# An antibody Fv against a CdiI C-terminal domain-containing protein

An asparagine in a loop of the target, hydrogen-bonded to the backbone of the antibody's light CDR-L3, was the most distinctive residue of this site. The target was a CdiI C-terminal domain-containing protein from Komagataeibacter nataicola, possibly a single domain of it. All structures and binding effects here were computed and would need experiments to confirm them.

Target sequence: MVDIMITGYLLKDIFKSYTRAQIMFDLFFTSEGRMFGEAGYNGSIKIGNFSENFFSNNIFFNARQYQEQWLAAAERVLSNGKSYFLVNVYDPDMANFFTSWPCSVIDGTVYIQNQIIFADQYCLSDILSFQTNLGEIEFIDEDGEKFSTWQTDLHAMQQFRTKMRHLLA

Starting Fv: VH: EVQLVESGAEVVKPGASVKMSCKASGYRFTKGIFHWIKQTPGQGLEWIGAIRVISGKSSYTQKFKVKATLTSDKSSSTAYMQLSSLTSEDSAVYFCARERRRTHFGMDYWGQGTSVTVSS VL: DIVMTQSPASLTVSLGQRATISCRASKSVSEFYNSFLHWYQQRPGQPPKLLIYLTSNLESGVPARFNGSGSGTDFTLNIHPVEEEDAATYYCQHSMFKPPTFGSGTKLEIK

Predicted starting complex, target first:
């Protein structure tokens, strides 16, 4: 007899079910592409049941530089409870902004927003070294209106960090 | 209700300086980004610069980098612009405007304008 | 600097008809999430007023007869049906690159 079917179940079936049900945070590129005359990478972010596509130009960062920032950002979430993932980076001498997903950990929950980093407020080296307050998210704006905010947990972030470490090894 | 109230009209001599104010109310001033825009009669709108209140950092076009100085005072919820070494080319209406973070550098509220006349 | 070219410089439109104002940027002002192009209305003797932000979003209190569209370098403001209160100068403005710049304006007259 194979493993006991009543009290045991095939490890493959359990593992498959858990793997599909437990993807709670992911950030990845899917393909190369062009958008508005700029070459770059198509990608997606997944936060719990939420999913959104994005395009990352390759004028200033290549794919590895984005992914290295994502790994560093995940490590920062786990060690400091505040971080941000950069998904579109332009030449800071030309652009007013970068596109980011800042994160804050509150009571074991990871809160994530989609925000603009103002390029004239921070130099790029401070942004890349996390010497900014960008991970200190706020839930309401200056007029009292709520920002869209998504949630995941620290376990999902640990799984994402492990994935990124393997990808970049 | 968000309001931006600018200081009154100025008539000045060439070579003088002028400092105009923009008092804000109805929102959290310290999170604000303020723009200053010049409009001459019959002309379009010309961006001068902006200041971010929380950091005190300002930026300017090359044309105004020496001409204009932007400051703010959190305790009075007021942004300031000083124009120096005035000439007749500086005669214009000067607007302050608030940038709302959701508009990604769109200017959703404007002051009524400060008229500056430089006459010899 | 990004040059914003508006056309026409002026137009006259009959009450109730459609006004169409074009804005062209010398470089794309769009990225995946947003097109950083805004429209302002300025009536005589008044400051500019934000009408439309991020290409197509109406600012609070702006009537639905105003409509913005476009992407990349080419943008359009439509006003339909045109009403008497719409007589004004209209400006486009980009905010993607340093410095933000305005179009030269389009004066709308109602006959």
């Amino acid at each position: 007899m194979v493993d006991i079917m009543i009290t045991g179940y095939l490890l493959k079936d359990i593992f498959k079910s858990y793997t599909r049900a437990q993807i709670m945070f992911d950030l990845f590129f899917t393909s190369e592409g062009r958008m508005f005359g700029e070459a770059g990478y198509n990608g997606s972010i997944k936060i719990g049941n939420f999913s959104e596509n994005f395009f990352s130009n390759n004028i200033f960062f290549n794919a590895r530089q984005y992914q290295e920032q994502w790994l560093a950002a995940a490590e920062r979430v786990l060690s400091n409870g505040k971080s941000y993932f950069l998904v579109n980076v332009y030449d800071p001498d030309m652009a007013n902004f970068f596109t980011s997903w800042p994160c804050s950990v509150i009571d074991g929950t990871v809160y994530i927003q989609n925000q603009i980093i103002f390029a004239d407020q921070y130099c790029l080296s401070d942004i890349l070294s996390f010497q900014t307050n960008l991970g200190e998210i706020e839930f309401i704006d200056e007029d009292g209106e709520k920002f869209s905010t998504w949630q995941t947990d620290l376990h999902a972030m640990q799984q994402f960090r492990t994935k990124m470490r393997h990808l970049l090894a | 209700e968000v309001q931006l109230v600018e200081s009154g009209a100025e008539v000045v001599k060439p070579g003088a300086s002028v400092k105009m104010s923009c008092k804000a109310s109805g929102y959290r001033f310290t999170k604000g980004i303020f723009h200053w825009i010049k409009q001459t009669p019959g002309q379009g709108l010309e961006w001068i610069g902006a200041i971010r209140v929380i950091s005190g950092k300002s930026s300017y076009t090359q044309k105004f980098k020496v001409k204009a100085t932007l400051t703010s005072d959190k305790s009075s919820s007021t942004a300031y612009m000083q124009l120096s070494s005035l000439t007749s080319e500086d005669s214009a209406v000067y607007f302050c405007a608030r940038e709302r973070r959701r508009t990604h550098f769109g200017m959703d509220y404007w002051g009524q304008g400060t008229s500056v006349t430089v006459s010899s | 600097d990004i040059v914003m070219t508006q056309s026409p410089a002026s137009l006259t439109v009959s009450l109730g008809q459609r006004a169409t104002i074009s804005c062209r940027a010398s470089k794309s002002v769009s990225e995946f999430y947003n097109s950083f192009l805004h429209w302002y209305q300025q009536r005589p003797g008044q400051p500019p007023k934000l009408l439309i932000y991020l290409t197509s979003n109406l600012e609070s209190g702006v009537p639905a007869r105003f409509n913005g569209s476009g992407s990349g370098t080419d943008f359009t403001l439509n006003i339909h049906p045109v009403e008497e209160e719409d007589a004004a100068t209209y400006y486009c403005q980009h905010s993607m690159f340093k410095p933000p710049t305005f179009g030269s304006g389009t004066k709308l007259e109602i006959k």

Numbering is sequential along each chain. Antibody residues are marked heavy or light, and all others belong to the target. Each round mutated the template, meaning the best design so far.

## CDR-L3 and the Asn96 loop

Round 1 combined heavy R102N in CDR-H3 with light K98L in CDR-L3, and predicted binding went sharply downward. Heavy Arg102 had formed a salt bridge with Asp141, while light Lys98 had hydrogen-bonded to Pro92, Met94 and Asn96. The variant could not be placed reliably, so neither mutation could be singled out.

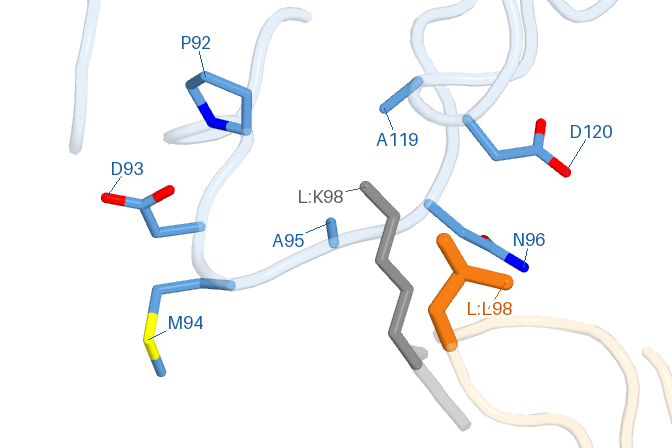
Light K98L near target Met94, Asn96 and Asp120, with the old side chain gray, the new one orange and target residues blue. These views use one predicted model apiece and draw its polar contacts as dashes; the text counts only contacts that most of the models share.

With light K98F in place in round 2, the binder was predicted to underperform the template. The ring lay against Asn96, but the hydrogen bonds vanished and the pose shifted, taking heavy Ile33 and heavy Arg52 off Phe118. A rigid aromatic seemed a poor substitute for flexible lysine.

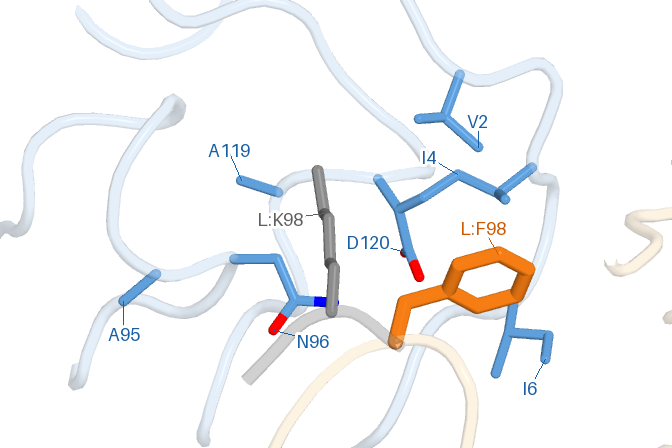
Light K98F near target Ala95, Asn96 and Asp120.

Once light K98H was made in round 3, the modelled interaction was undermined. Histidine only grazed Asn96, and the same Phe118 contacts were lost. Polarity alone apparently could not replace lysine's reach and charge.

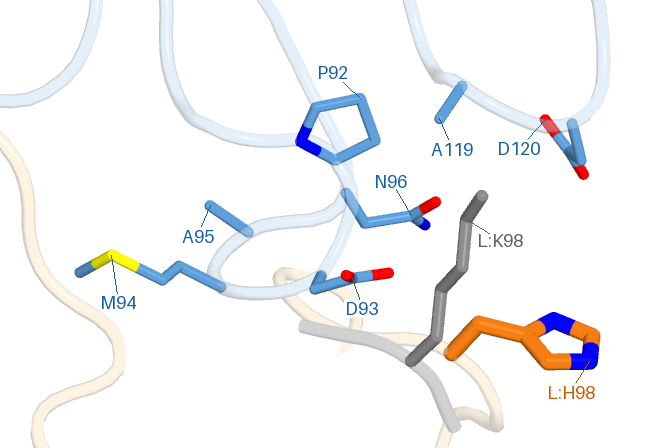
Light K98H near target Met94, Asn96 and Asp120.

## CDR-H3 and CDR-L1

For round 4's variant, heavy R98T in CDR-H3 with light S28A in CDR-L1, predicted affinity stayed about level. Threonine gave up the salt bridge to Asp143, while alanine settled against Phe36, which serine had only brushed. The effects may have been small or may have cancelled. The template was kept.

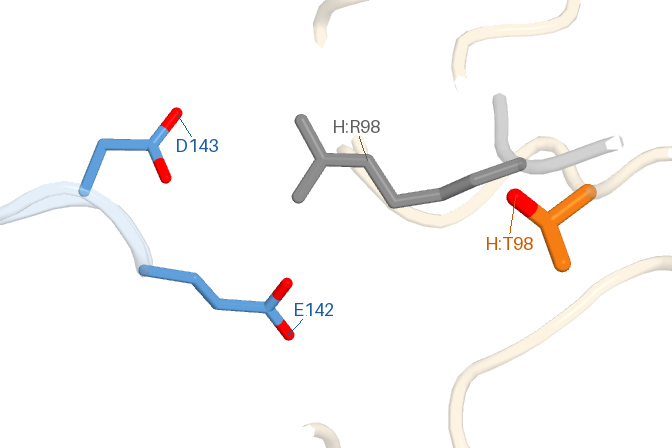
Heavy R98T near target Glu142 and Asp143.

Round 5 set light E31I with light F36R, both in CDR-L1, against the template, and computed binding was far inferior. Both original residues had rested on Phe97, and no dependable pose emerged without them. A positive charge may have suited this aromatic patch poorly, but the mutations were not separated.

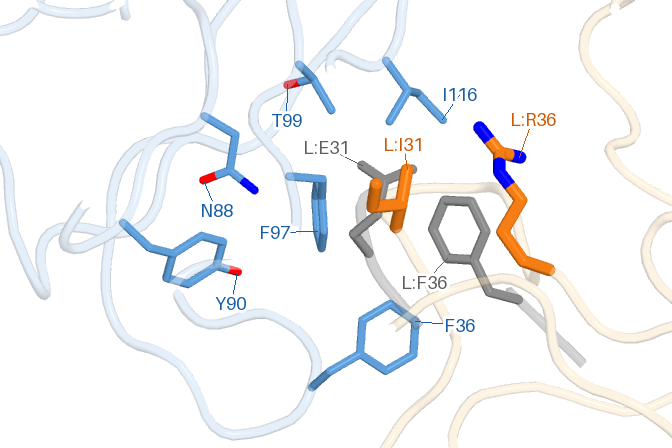
Light E31I and F36R near target Phe36, Tyr90 and Phe97.

## CDR-H2 and Phe118

Versus the template, round 6's heavy R52Y variant, in CDR-H2, was predicted to be the stronger binder. Arginine had touched Phe118 and Gln121 and formed a salt bridge with Asp120. Tyrosine lay against all of them, and heavy Ser59 also reached Asp120. The ring's fit apparently outweighed the loss of this bridge and of heavy Arg102's bridge to Asp141. This became the template.

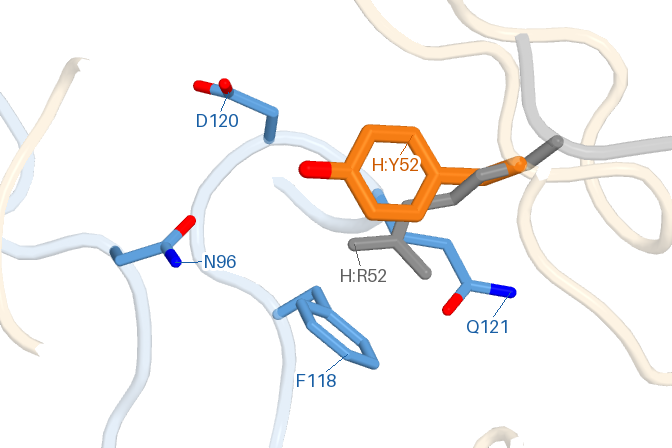
Heavy R52Y near target Phe118, Asp120 and Gln121.

## The light-chain loops and CDR-H3

Round 7 tried light F36I in CDR-L1, and predicted binding moved in neither direction. Isoleucine kept the contact with Phe97, suggesting that a nonpolar side chain sufficed without a ring. It was not adopted.

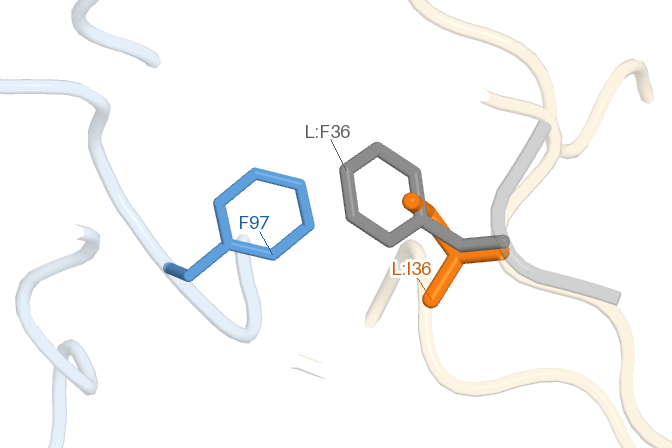
Light F36I beside target Phe97.

With light K98R in place in round 8, the binder matched the template in predicted binding. Arginine lacked the Asp120 salt bridge that lysine made in this template, but kept the hydrogen bonds to Pro92 and Met94 and added another to Ala95's backbone. Either long, basic side chain seemed to serve, and lysine stayed.

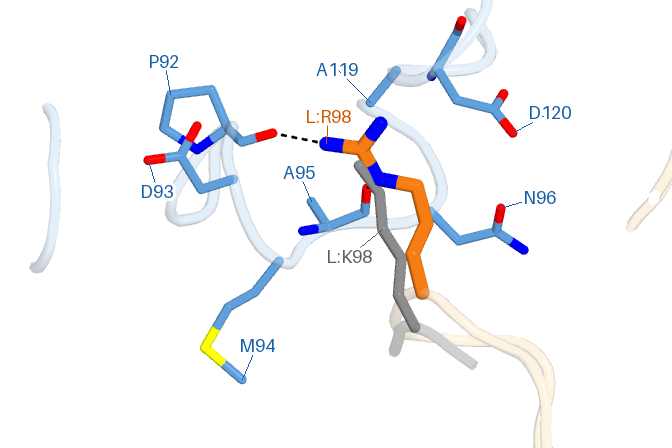
Light K98R near target Pro92, Met94, Ala95 and Asp120.

Once heavy R102E in CDR-H3 and light F32W in CDR-L1 were made in round 9, the predicted interaction weakened. Tryptophan kept phenylalanine's contacts with Met35, Asn53, Phe54 and Phe55 and added a hydrogen bond to Asn53's backbone. Glutamate still touched Gln115 but sat near Glu142. Charge repulsion was a plausible cause, though not an isolated one.

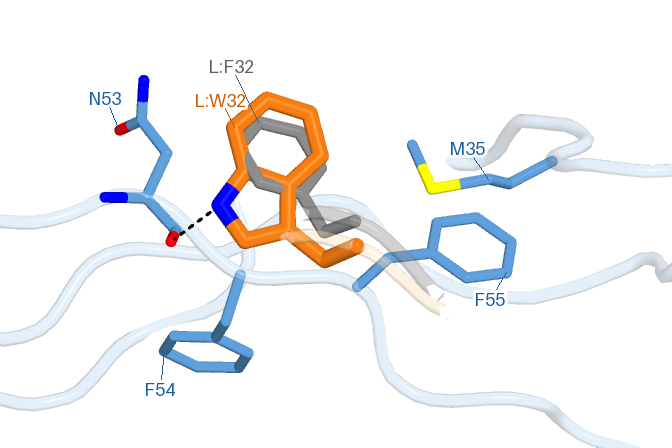
Light F32W near target Met35, Asn53, Phe54 and Phe55.

For round 10's heavy H104F variant, in CDR-H3, computed affinity stayed about level. Phenylalanine made fuller contact with nonpolar Ile116 than histidine had, but this brought no evident benefit and was not kept.

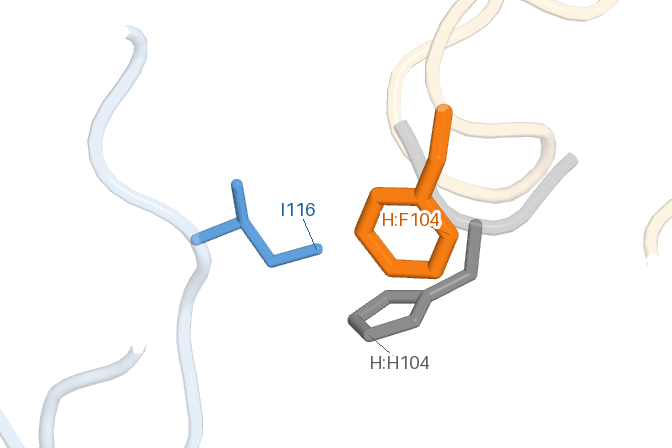
Heavy H104F beside target Ile116.

Round 11 set heavy E99Q in CDR-H3 with light E31D in CDR-L1 against the template, and predicted binding was superior. Heavy Glu99 had rested on Phe118, whereas glutamine only skimmed it and Glu142. Light Asp31 brushed Met35 and Phe36, as glutamate had, and also Tyr90. These faint contacts did not explain the gain, although removing a negative charge near an acidic surface may have helped. Both mutations entered the template.

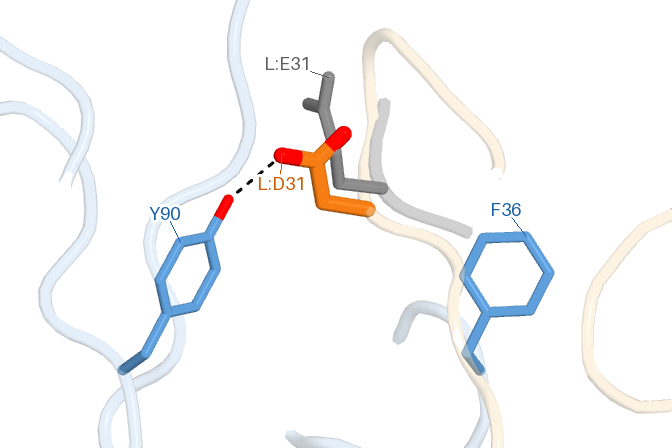
Light E31D near target Phe36 and Tyr90.

## Around Asp120, Asn96 and Phe36

Versus the template, round 12's variant, heavy S59Y in CDR-H2 with heavy Q99R in CDR-H3, was predicted to be a far weaker binder. Tyrosine lost serine's hydrogen bond to Asp120, while arginine gained a salt bridge there. The pose shifted, pulling CDR-H1 off Glu142 and Phe118. Either larger side chain could have crowded the interface.

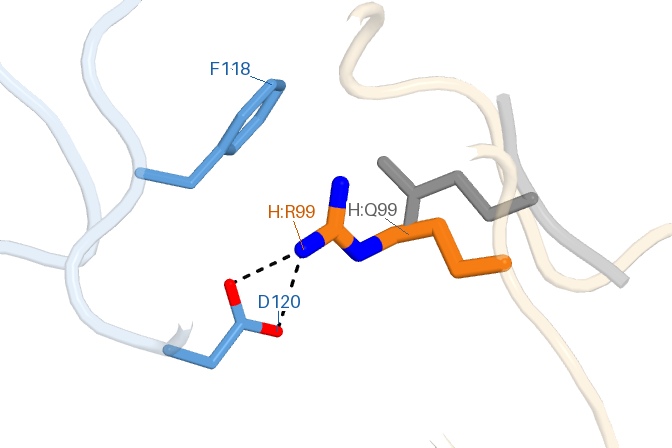
Heavy Q99R near target Phe118 and Asp120.

Round 13 tried light S95T in CDR-L3, and predicted binding showed no real movement. The hydrogen bond to Asn96 came from the binder's backbone, which probably explained why the extra methyl mattered little. Serine was retained.

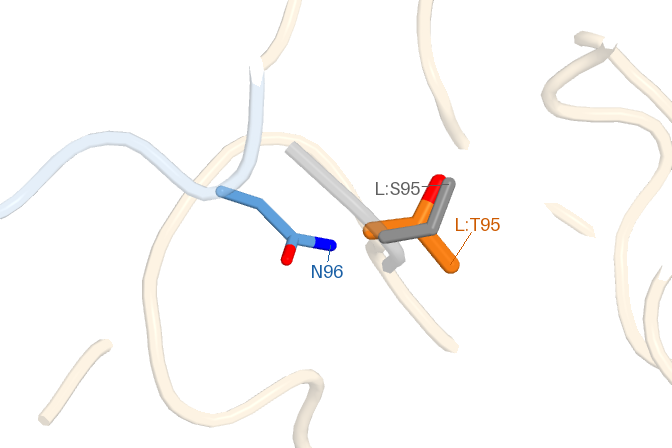
Light S95T beside target Asn96.

With light S30Q in CDR-L1 in round 14, the binder was predicted to underperform the template. Glutamine met Phe36 as serine had, while heavy Lys31 moved from Glu142 toward Glu138. The local contacts offered no clear explanation.

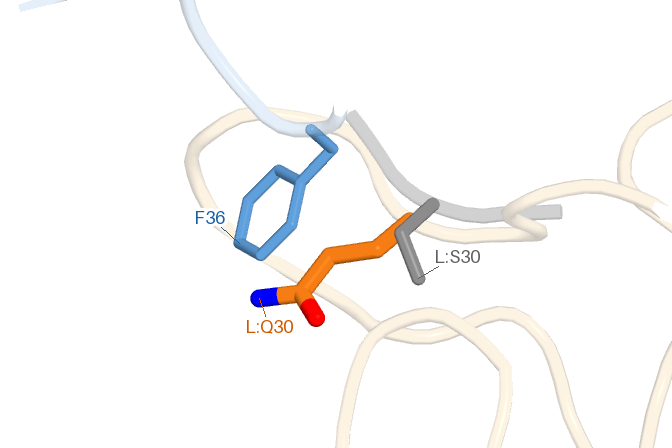
Light S30Q beside target Phe36.

Once heavy Y52R was made in round 15, the modelled interaction was severely undermined. The Asp120 salt bridge returned, but heavy Lys31 and heavy Arg100 lost contact with Glu142. As in round 6, the ring appeared to be worth more than the charge.

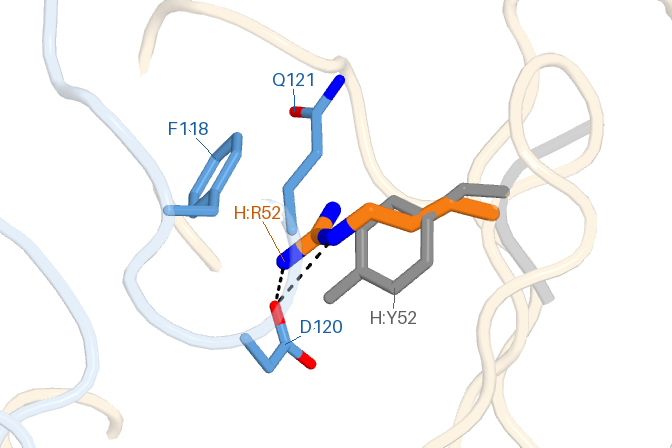
Heavy Y52R near target Phe118, Asp120 and Gln121.

For round 16's light K98S variant, predicted affinity fell steeply. Serine hydrogen-bonded to Asp120 but lost the backbone bond to Met94 and the contacts with Ala95 and Asn96. It was probably too short to lie along that loop.

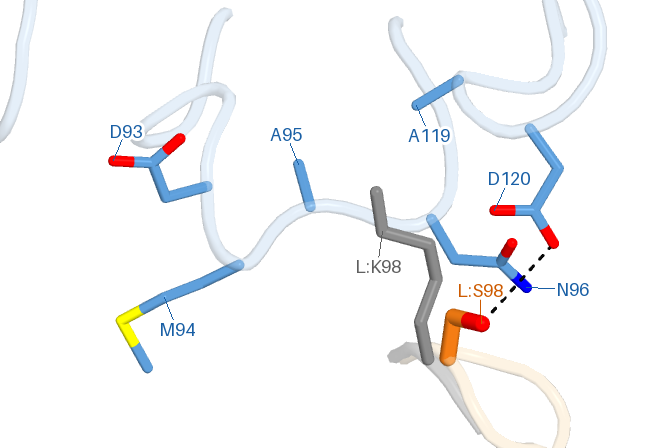
Light K98S near target Met94, Ala95, Asn96 and Asp120.

Round 17 set heavy G32L in CDR-H1 with heavy Y52F in CDR-H2 against the template, and computed binding was far inferior. Phenylalanine kept tyrosine's contacts with Phe118, Asp120 and Gln121, while leucine lost glycine's faint touch on Glu142. Leucine may have strained the loop, or the missing hydroxyl may have mattered.

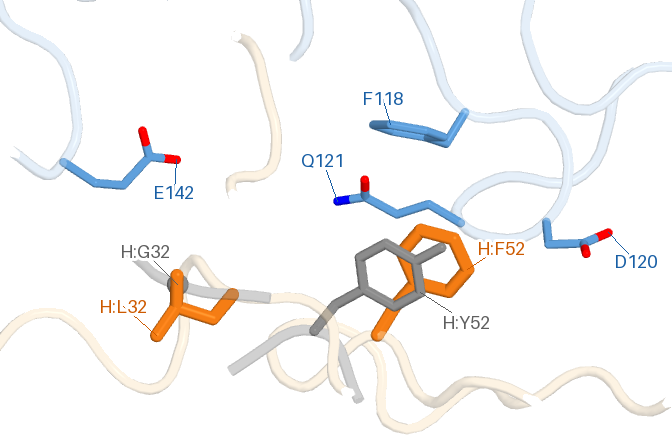
Heavy G32L and Y52F near target Phe118, Asp120, Gln121 and Glu142.

## The whole interface

The best design came from round 11 and carried heavy R52Y, heavy E99Q and light E31D. It was predicted to bind far better than the start, with a confidently modelled interface.

Final Fv: VH: EVQLVESGAEVVKPGASVKMSCKASGYRFTKGIFHWIKQTPGQGLEWIGAIYVISGKSSYTQKFKVKATLTSDKSSSTAYMQLSSLTSEDSAVYFCARQRRRTHFGMDYWGQGTSVTVSS VL: DIVMTQSPASLTVSLGQRATISCRASKSVSDFYNSFLHWYQQRPGQPPKLLIYLTSNLESGVPARFNGSGSGTDFTLNIHPVEEEDAATYYCQHSMFKPPTFGSGTKLEIK

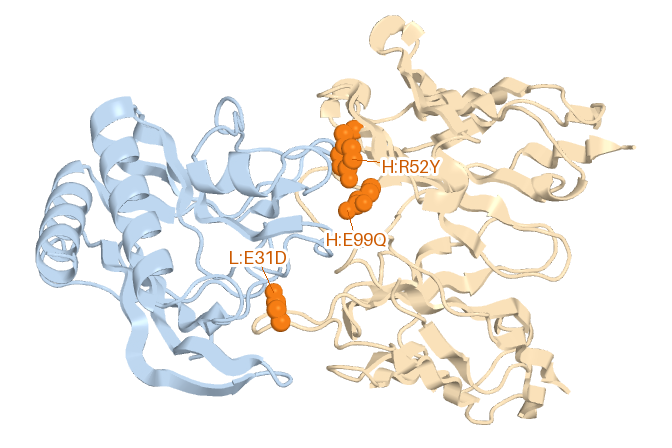
The final complex, with the target pale blue, the binder pale orange and side chains that differ from the start as orange spheres.

The predictions favored tyrosine over arginine at heavy 52, against Phe118, Asp120 and Gln121. At light 98 they favored a long, basic side chain along the Asn96 loop, beside the backbone hydrogen bonds of light Ser95 and light Met96. Heavy Gln99 and light Asp31 were favored as a pair.

Basic residues in CDR-H1 and CDR-H3 faced Glu138 and the acidic stretch from Asp141 to Asp143. Light Phe32 covered Met35, Phe54 and Phe55, and either phenylalanine or isoleucine at light 36 suited Phe97.

The predictions disfavored rings or serine at light 98 and glutamine at light 30. On the evidence of paired mutations only, they also argued against removing the positive charge at heavy 102, adding one at light 36, or adding bulk at heavy 32, 59 and 99.